Editing a minibinder against adenosylmethionine decarboxylase

The target was adenosylmethionine decarboxylase from the TACK group.

Target sequence: MNSEIRPKEVQIIAELYDVTEKEILDSPELMRKFLLEVAGAASEGAFHVHVHEFEPYGLSGFLMTGDGYVAIHTWPEHCYATVNIVSFSNPEWPWTVYKVVAGLLKPRQQNAVEIKSGLDFS

Starting binder sequence: QNVFLRVTITRADGSERVLEGPVPNEEGLLAFAERLVEEFEDDEDIKNVISFLYKLAGFVKDPEIFQEIRELIERLESQ

Co-folded model of the target and the binder:
Amino acid sequence: MNSEIRPKEVQIIAELYDVTEKEILDSPELMRKFLLEVAGAASEGAFHVHVHEFEPYGLSGFLMTGDGYVAIHTWPEHCYATVNIVSFSNPEWPWTVYKVVAGLLKPRQQNAVEIKSGLDFS
Amino acid sequence: QNVFLRVTITRADGSERVLEGPVPNEEGLLAFAERLVEEFEDDEDIKNVISFLYKLAGFVKDPEIFQEIRELIERLESQ
């Protein structure tokens, strides 16, 4: 993004429907591997990954980096996931990360809203 | 409050529908929600529009504006 106004924060909130890589949605090991792959593709430097497992199904996965963070929440029984991606330092990072996430999970349909905030400061 | 929104639907064939614009306050958010309903008229997009309306409602603190967004959702769900 090369606009005259640079946002302080960019967030993507997305839904992924009919995820074809569905084993990732309910395996803590595959979710961790997925998040590590996202970090490797989209980030330099230190990062942290955490996966929380729910009963009877579903995971929450978290990736924290110097450029921003990713949260993913899954409903494997519906082949469905939500993704939140936030950066406060690199406005292009959330879209870059989102492309990687969607490329790895391969949903058949998806939607996203991108929110650029902190626009009033120069 | 003052944000810029870009809403994207990516269909299975790779085609995209996009709506974007500035949202200076919660009344602007409601106006944006009304634009979503108006411009995304196809039955194919209705589920995604409903999903976006739920997301937008989550950012609203004014109960009257929240209720207006809820009414848009109910209208679409009754189609």

All structures and binding effects described here were computed by a model, and experiments might show something different.

Design 1. The edit N2P, in a loop at the binder's N terminus, left the modelled interaction about as strong as in the starting design. N2 had rested against the target's D120 and hydrogen-bonded to it, whereas proline only grazed the target's L119. That hydrogen bond therefore seemed dispensable in this setting. The starting design remained the baseline, the best design so far and the one on which the next edit was made.

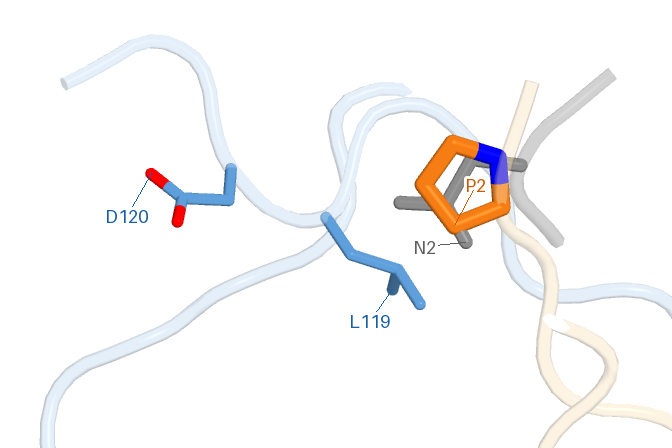
The binder edit N2P beside target residues L119 and D120, with the old side chain in gray, the new one in orange and the target's residues in blue. Here and below, any dashes link polar atoms that lie close in one sampled model; a bond that most other predictions lack is treated as absent in the text.

Design 2. T10E, in the binder's first strand, made no appreciable difference to predicted stability. Like threonine, glutamate lay against the target's Q110 and shared a backbone hydrogen bond with it, a type of bond that can survive a change of side chain. Elsewhere, the binder's F52 shifted its contact from target A112 to V113. The added charge brought no evident benefit, and the edit was not kept.

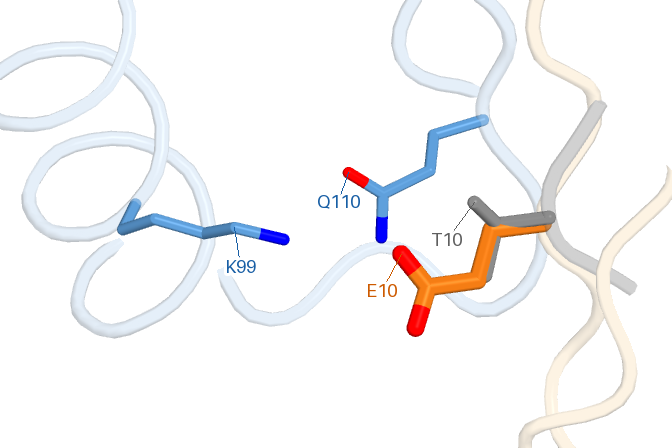
T10E on the binder, shown with the target's K99 and Q110.

Design 3. With I9T, also in the first strand, the modelled interaction was essentially unchanged. I9 had only brushed the target's Q110 and N111. The smaller, more polar threonine settled against N111, and the binder's F52 picked up target V113, but these added contacts did not translate into an advantage. The baseline stayed as it was.

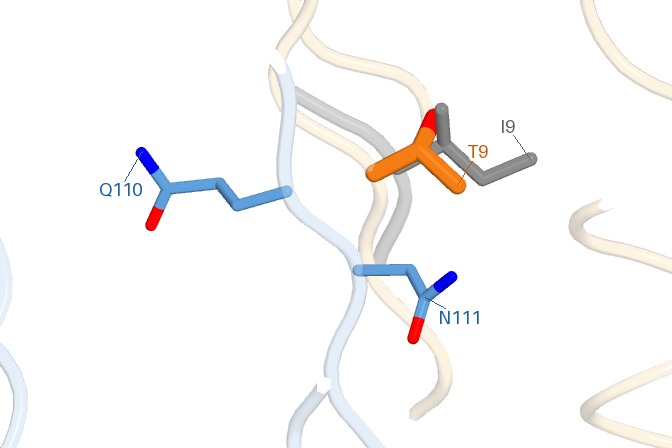
The binder's I9T edit near Q110 and N111 of the target.

Design 4. V3K, near the beginning of the first strand, was predicted to stabilize the complex. Valine had touched the target's I115 and S117; lysine kept the I115 contact and formed a hydrogen bond to S117. Its long hydrocarbon stem and charged tip plausibly suited this pairing of nonpolar and polar neighbours. New contacts also appeared from binder N2, A12 and F52 to target L119, Q109 and V113, respectively. This design became the baseline.

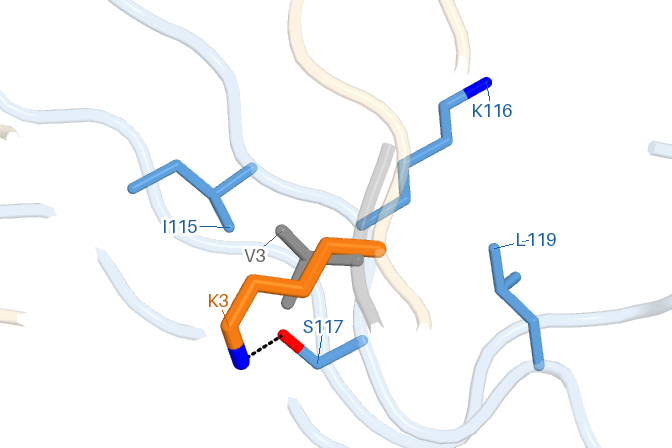
V3K on the binder, with target residues I115, K116, S117 and L119.

Design 5. After N48L, in the binder's second helix, the modelled interaction got much weaker. Leucine still touched the target's N111 and also reached its Y17, but could not make asparagine's hydrogen bond to N111. Losing that bond was a likely cause. Elsewhere, binder L5 gained contact with target V113, and binder A12 exchanged its contact with target Q109 for a backbone hydrogen bond to R108, without making up the loss. The edit was discarded.

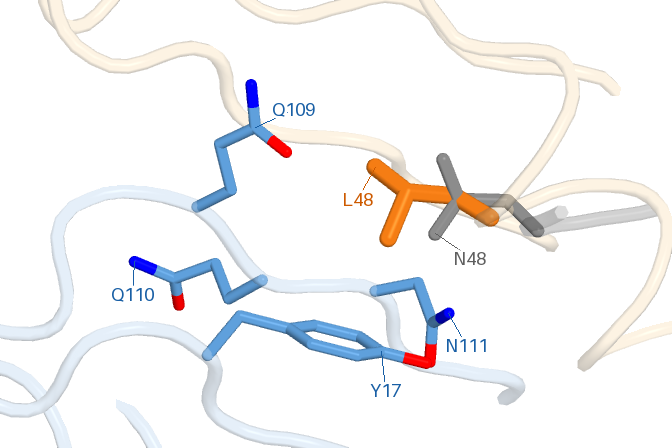
The binder edit N48L among the target's Y17, Q109, Q110 and N111.

Design 6. L5Q, in the first strand, was predicted to destabilize the complex severely. Leucine had sat against the target's I115, one hydrophobic side chain on another. The glutamine variant could not be placed reliably on the target, so its contacts were unknown. A polar amide was presumably a poor partner for I115, and the baseline kept L5.

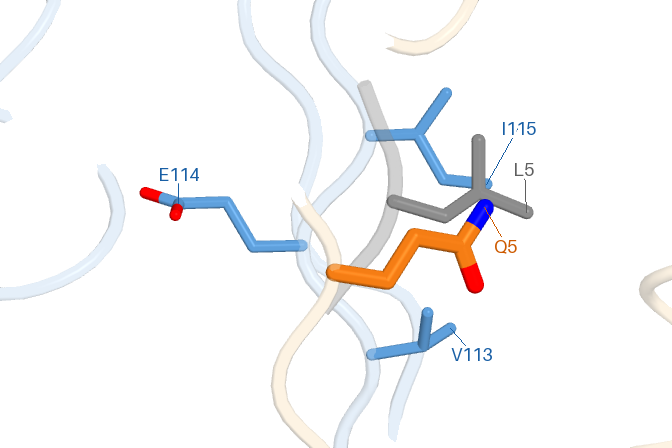
L5Q on the binder, alongside target residues V113, E114 and I115.

Design 7. The first-strand edit T8K weakened the modelled interaction. Both threonine and lysine made the backbone hydrogen bond with the target's A112, so the contacts did not explain the result. Threonine's branched side chain generally favors a strand conformation, which may have mattered here. T8 was retained.

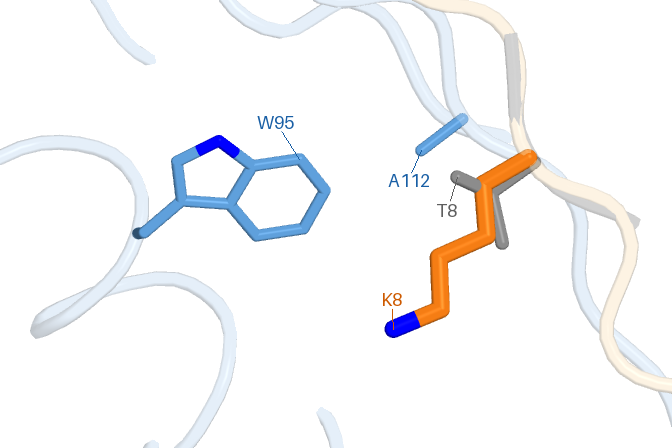
The binder's T8K edit, drawn with W95 and A112 of the target.

Design 8. S51Y, in the second helix, made the modelled interaction far weaker. The small serine hydroxyl had hydrogen-bonded to the target's E15. With tyrosine, no trustworthy arrangement of the complex emerged. Tyrosine also carries a hydroxyl, but at the end of a bulky ring that probably could not fit where serine did. The edit was dropped.

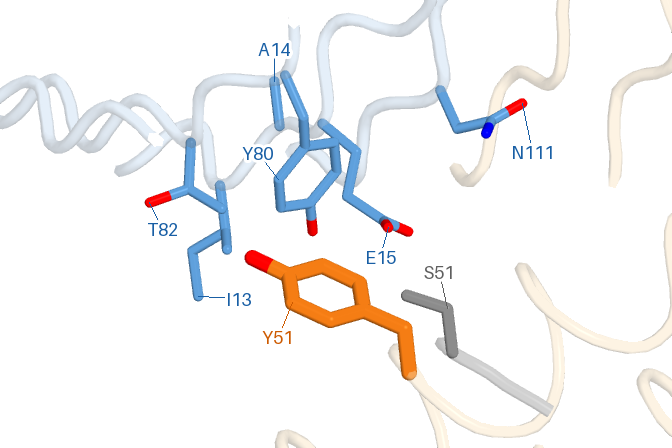
S51Y on the binder, with target residues including I13, E15 and N111.

Design 9. L5Y put an aromatic ring in the first strand and was predicted to destabilize the complex. Tyrosine preserved leucine's contact with the target's I115 and extended to V113. However, binder N2 lost contact with target L119, and binder A12 with target Q109. Accommodating the larger ring may have disturbed the fit at both ends of the strand, so a local gain could have carried a wider cost. Leucine stayed.

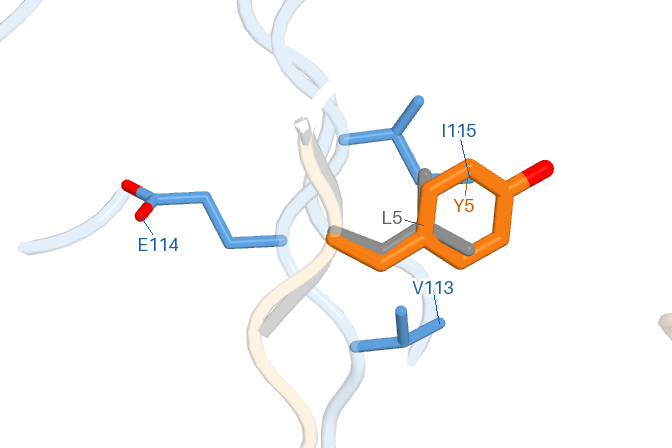
The binder edit L5Y next to the target's V113, E114 and I115.

Design 10. The modelled interaction got weaker with I9M in the first strand. Methionine lay against the target's N111, which isoleucine had scarcely reached. The binder's T10 gained a hydrogen bond to the backbone of target Q110, while binder A12 lost its contact with target Q109. These mixed changes offered no clear explanation, although a flexible methionine may support a strand less well than branched isoleucine or threonine. The baseline kept I9.

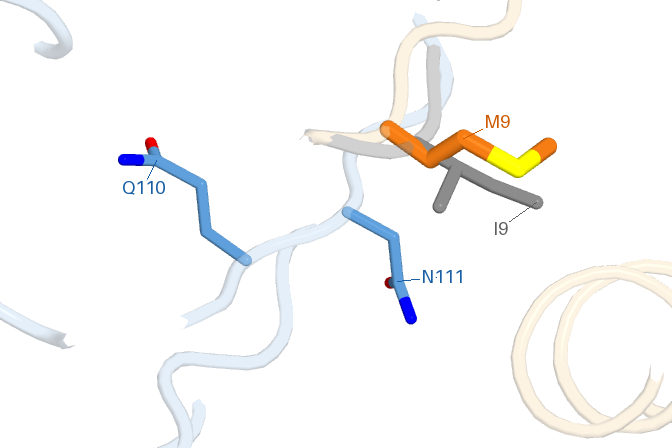
I9M on the binder, shown with target residues Q110 and N111.

Design 11. R6Q, midway along the first strand, was predicted to destabilize the complex greatly. R6 had been paired with the target's E114 through a backbone hydrogen bond, and the variant gave no dependable bound structure. Glutamine could in principle make the same bond, so that contact alone did not account for the loss. Arginine's positive charge may have helped near the acidic E114. The edit was rejected.

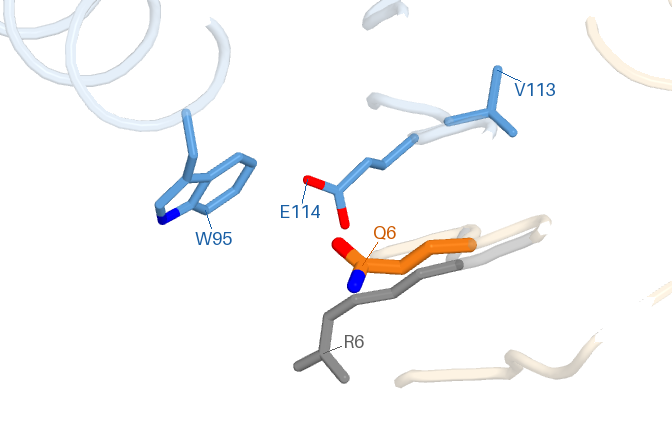
The binder's R6Q variant laid onto the earlier design's pose, with target residues W95, V113 and E114.

Design 12. A12R, in the loop after the first strand, gave a weaker modelled interaction. Arginine touched the target's Q109 just as alanine had, while the binder's T10 lost its packing against target Q110. The long, charged side chain found no new partner and may have unsettled the neighbouring strand. Alanine was kept.

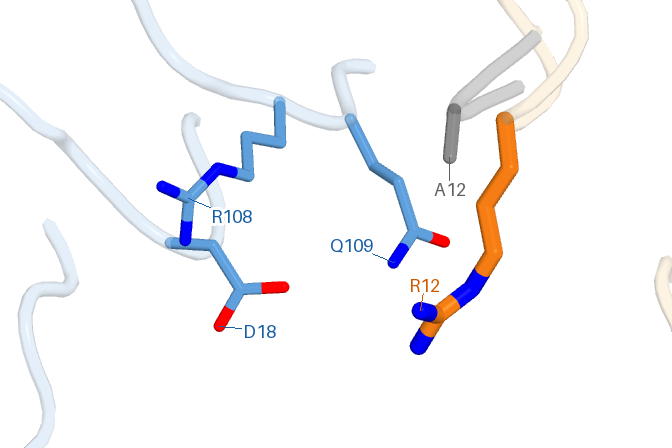
A12R on the binder, near the target's D18, R108 and Q109.

Design 13. N2M, in the N-terminal loop, was predicted to destabilize the complex. In the baseline, N2 lay against the target's L119 and D120 and hydrogen-bonded to D120. Methionine made only glancing contact with these and with target K116 and G118, and binder A12 came away from target Q109. Because N2P had given up the same hydrogen bond without harm, albeit on an earlier baseline, its loss was probably not the whole explanation. N2 remained.

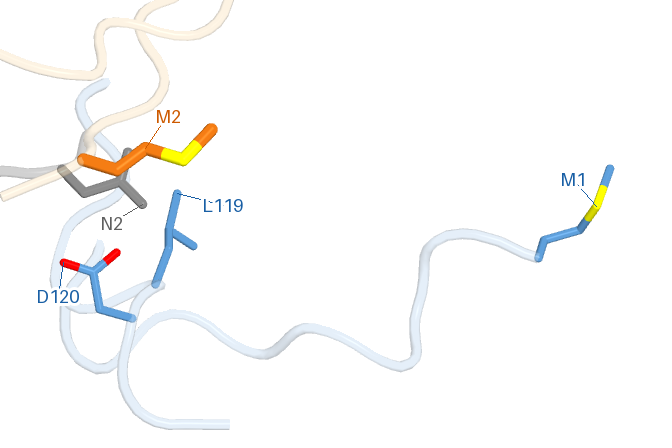
The binder edit N2M with target residues M1, L119 and D120.

Design 14. With N48H, in the second helix, the modelled interaction got stronger. Histidine preserved both the packing and the hydrogen bond with the target's N111, and added contact with its Y17. Leucine had also reached Y17, but at the expense of the hydrogen bond. The comparison suggested that extra packing here paid off when the side chain could still satisfy its polar partner, as histidine's nitrogen-containing ring could. N48H joined V3K in the baseline.

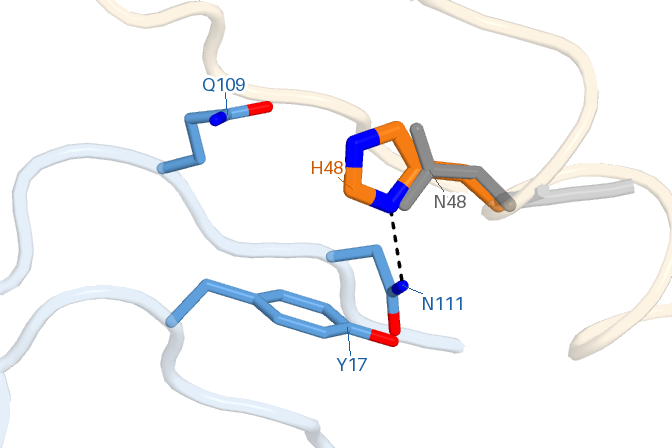
N48H on the binder, beside the target's Y17, Q109 and N111.

Design 15. The second-helix edit S51Q was predicted to destabilize the complex. Glutamine leaned against the target's E15 but did not reproduce serine's hydrogen bond to it. Although an amide can donate such a bond, the longer side chain probably held it in an unsuitable place. The edit was not carried forward.

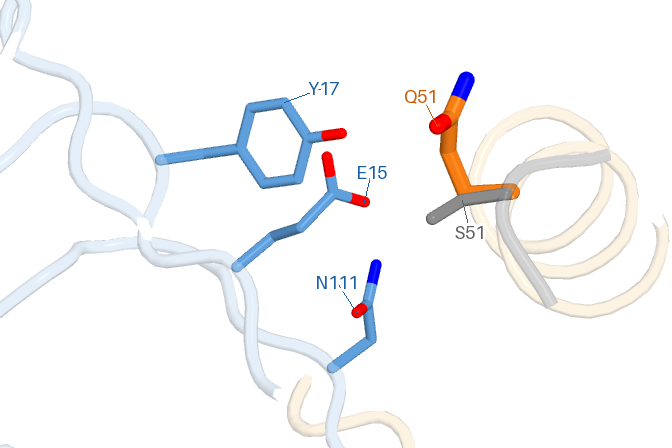
The binder's S51Q edit with E15, Y17 and N111 of the target.

Design 16. T10I, in the first strand, was predicted to stabilize the complex. Isoleucine made the same backbone hydrogen bond and packing contact with the target's Q110 as threonine, so no new contact explained the gain. It retains threonine's strand-favoring branch while offering more nonpolar surface, and may have covered Q110 better than either threonine or glutamate. The edit was added to the baseline.

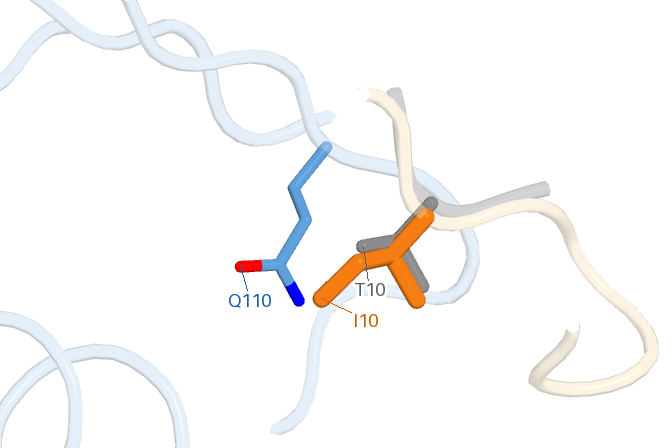
T10I on the binder, next to the target's Q110.

Design 17. The modelled interaction weakened with S51E in the second helix. Serine's hydrogen bond to the target's E15 gave way to a contact that brought negative charges close together. Repulsion probably contributed, but uncharged glutamine and tyrosine had also fared worse than serine, pointing to size and hydrogen-bond geometry as well. S51 stayed.

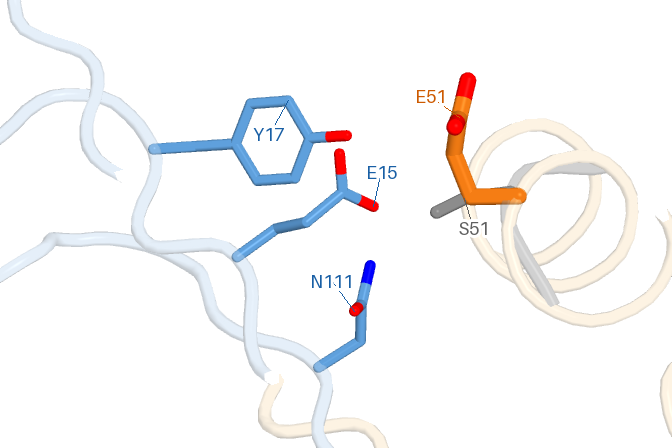
The binder edit S51E, shown with target residues E15, Y17 and N111.

Design 18. L5E, in the first strand, was predicted to destabilize the complex by a large margin. Whereas leucine had nestled against the target's I115, the glutamate variant had no reliable placement. Burying a charge against a hydrophobic side chain is generally costly, and the outcome agreed with L5Q in suggesting a need for nonpolar packing here. The edit was discarded.

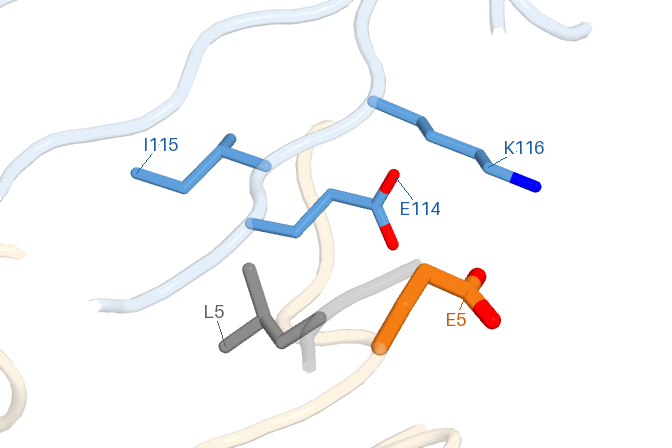
L5E on the binder, with the target's E114, I115 and K116.

The best design overall was design 16, which carried V3K, N48H and T10I. Its modelled interaction was much stronger than that of the starting design, and its interface was predicted with confidence.

Final binder sequence: QNKFLRVTIIRADGSERVLEGPVPNEEGLLAFAERLVEEFEDDEDIKHVISFLYKLAGFVKDPEIFQEIRELIERLESQ

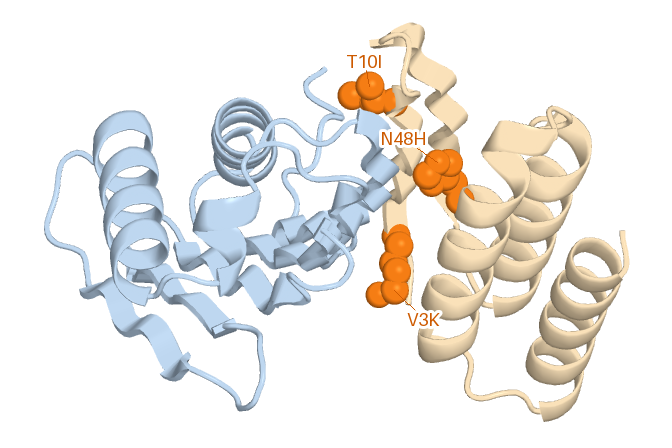
The whole final complex, with the target in pale blue, the binder in pale orange and the side chains that differ from the start as orange spheres.

Against this target, the predictions favored a binder that paired a strand with the target's own: binder F4, R6, T8 and I10 made backbone hydrogen bonds to target K116, E114, A112 and Q110, respectively. Side chains still mattered along that pairing, with arginine preferred at position 6 and branched residues at 8, 9 and 10. Binder L5 and F59 supplied hydrophobic cover for target I115, and binder V7 and F52 for target V113, although of these only L5 was varied.

Around that core, the predictions favored polar groups with suitable reach. Lysine at binder position 3 touched target I115 while bonding to S117. Histidine at 48 lay against target Y17 and, in the final complex, hydrogen-bonded to both Q109 and N111. A small serine at 51 bonded to target E15, which also formed a salt bridge with the binder's unedited K55.

The changes most strongly disfavored in the predictions were a polar or charged residue in place of binder L5, the replacement of R6 by glutamine, a side chain unable to hydrogen-bond at 48, and a bulky ring at 51. Smaller predicted penalties argued against tyrosine at 5, glutamine or glutamate at 51, and long, flexible side chains at 2, 8, 9 and 12.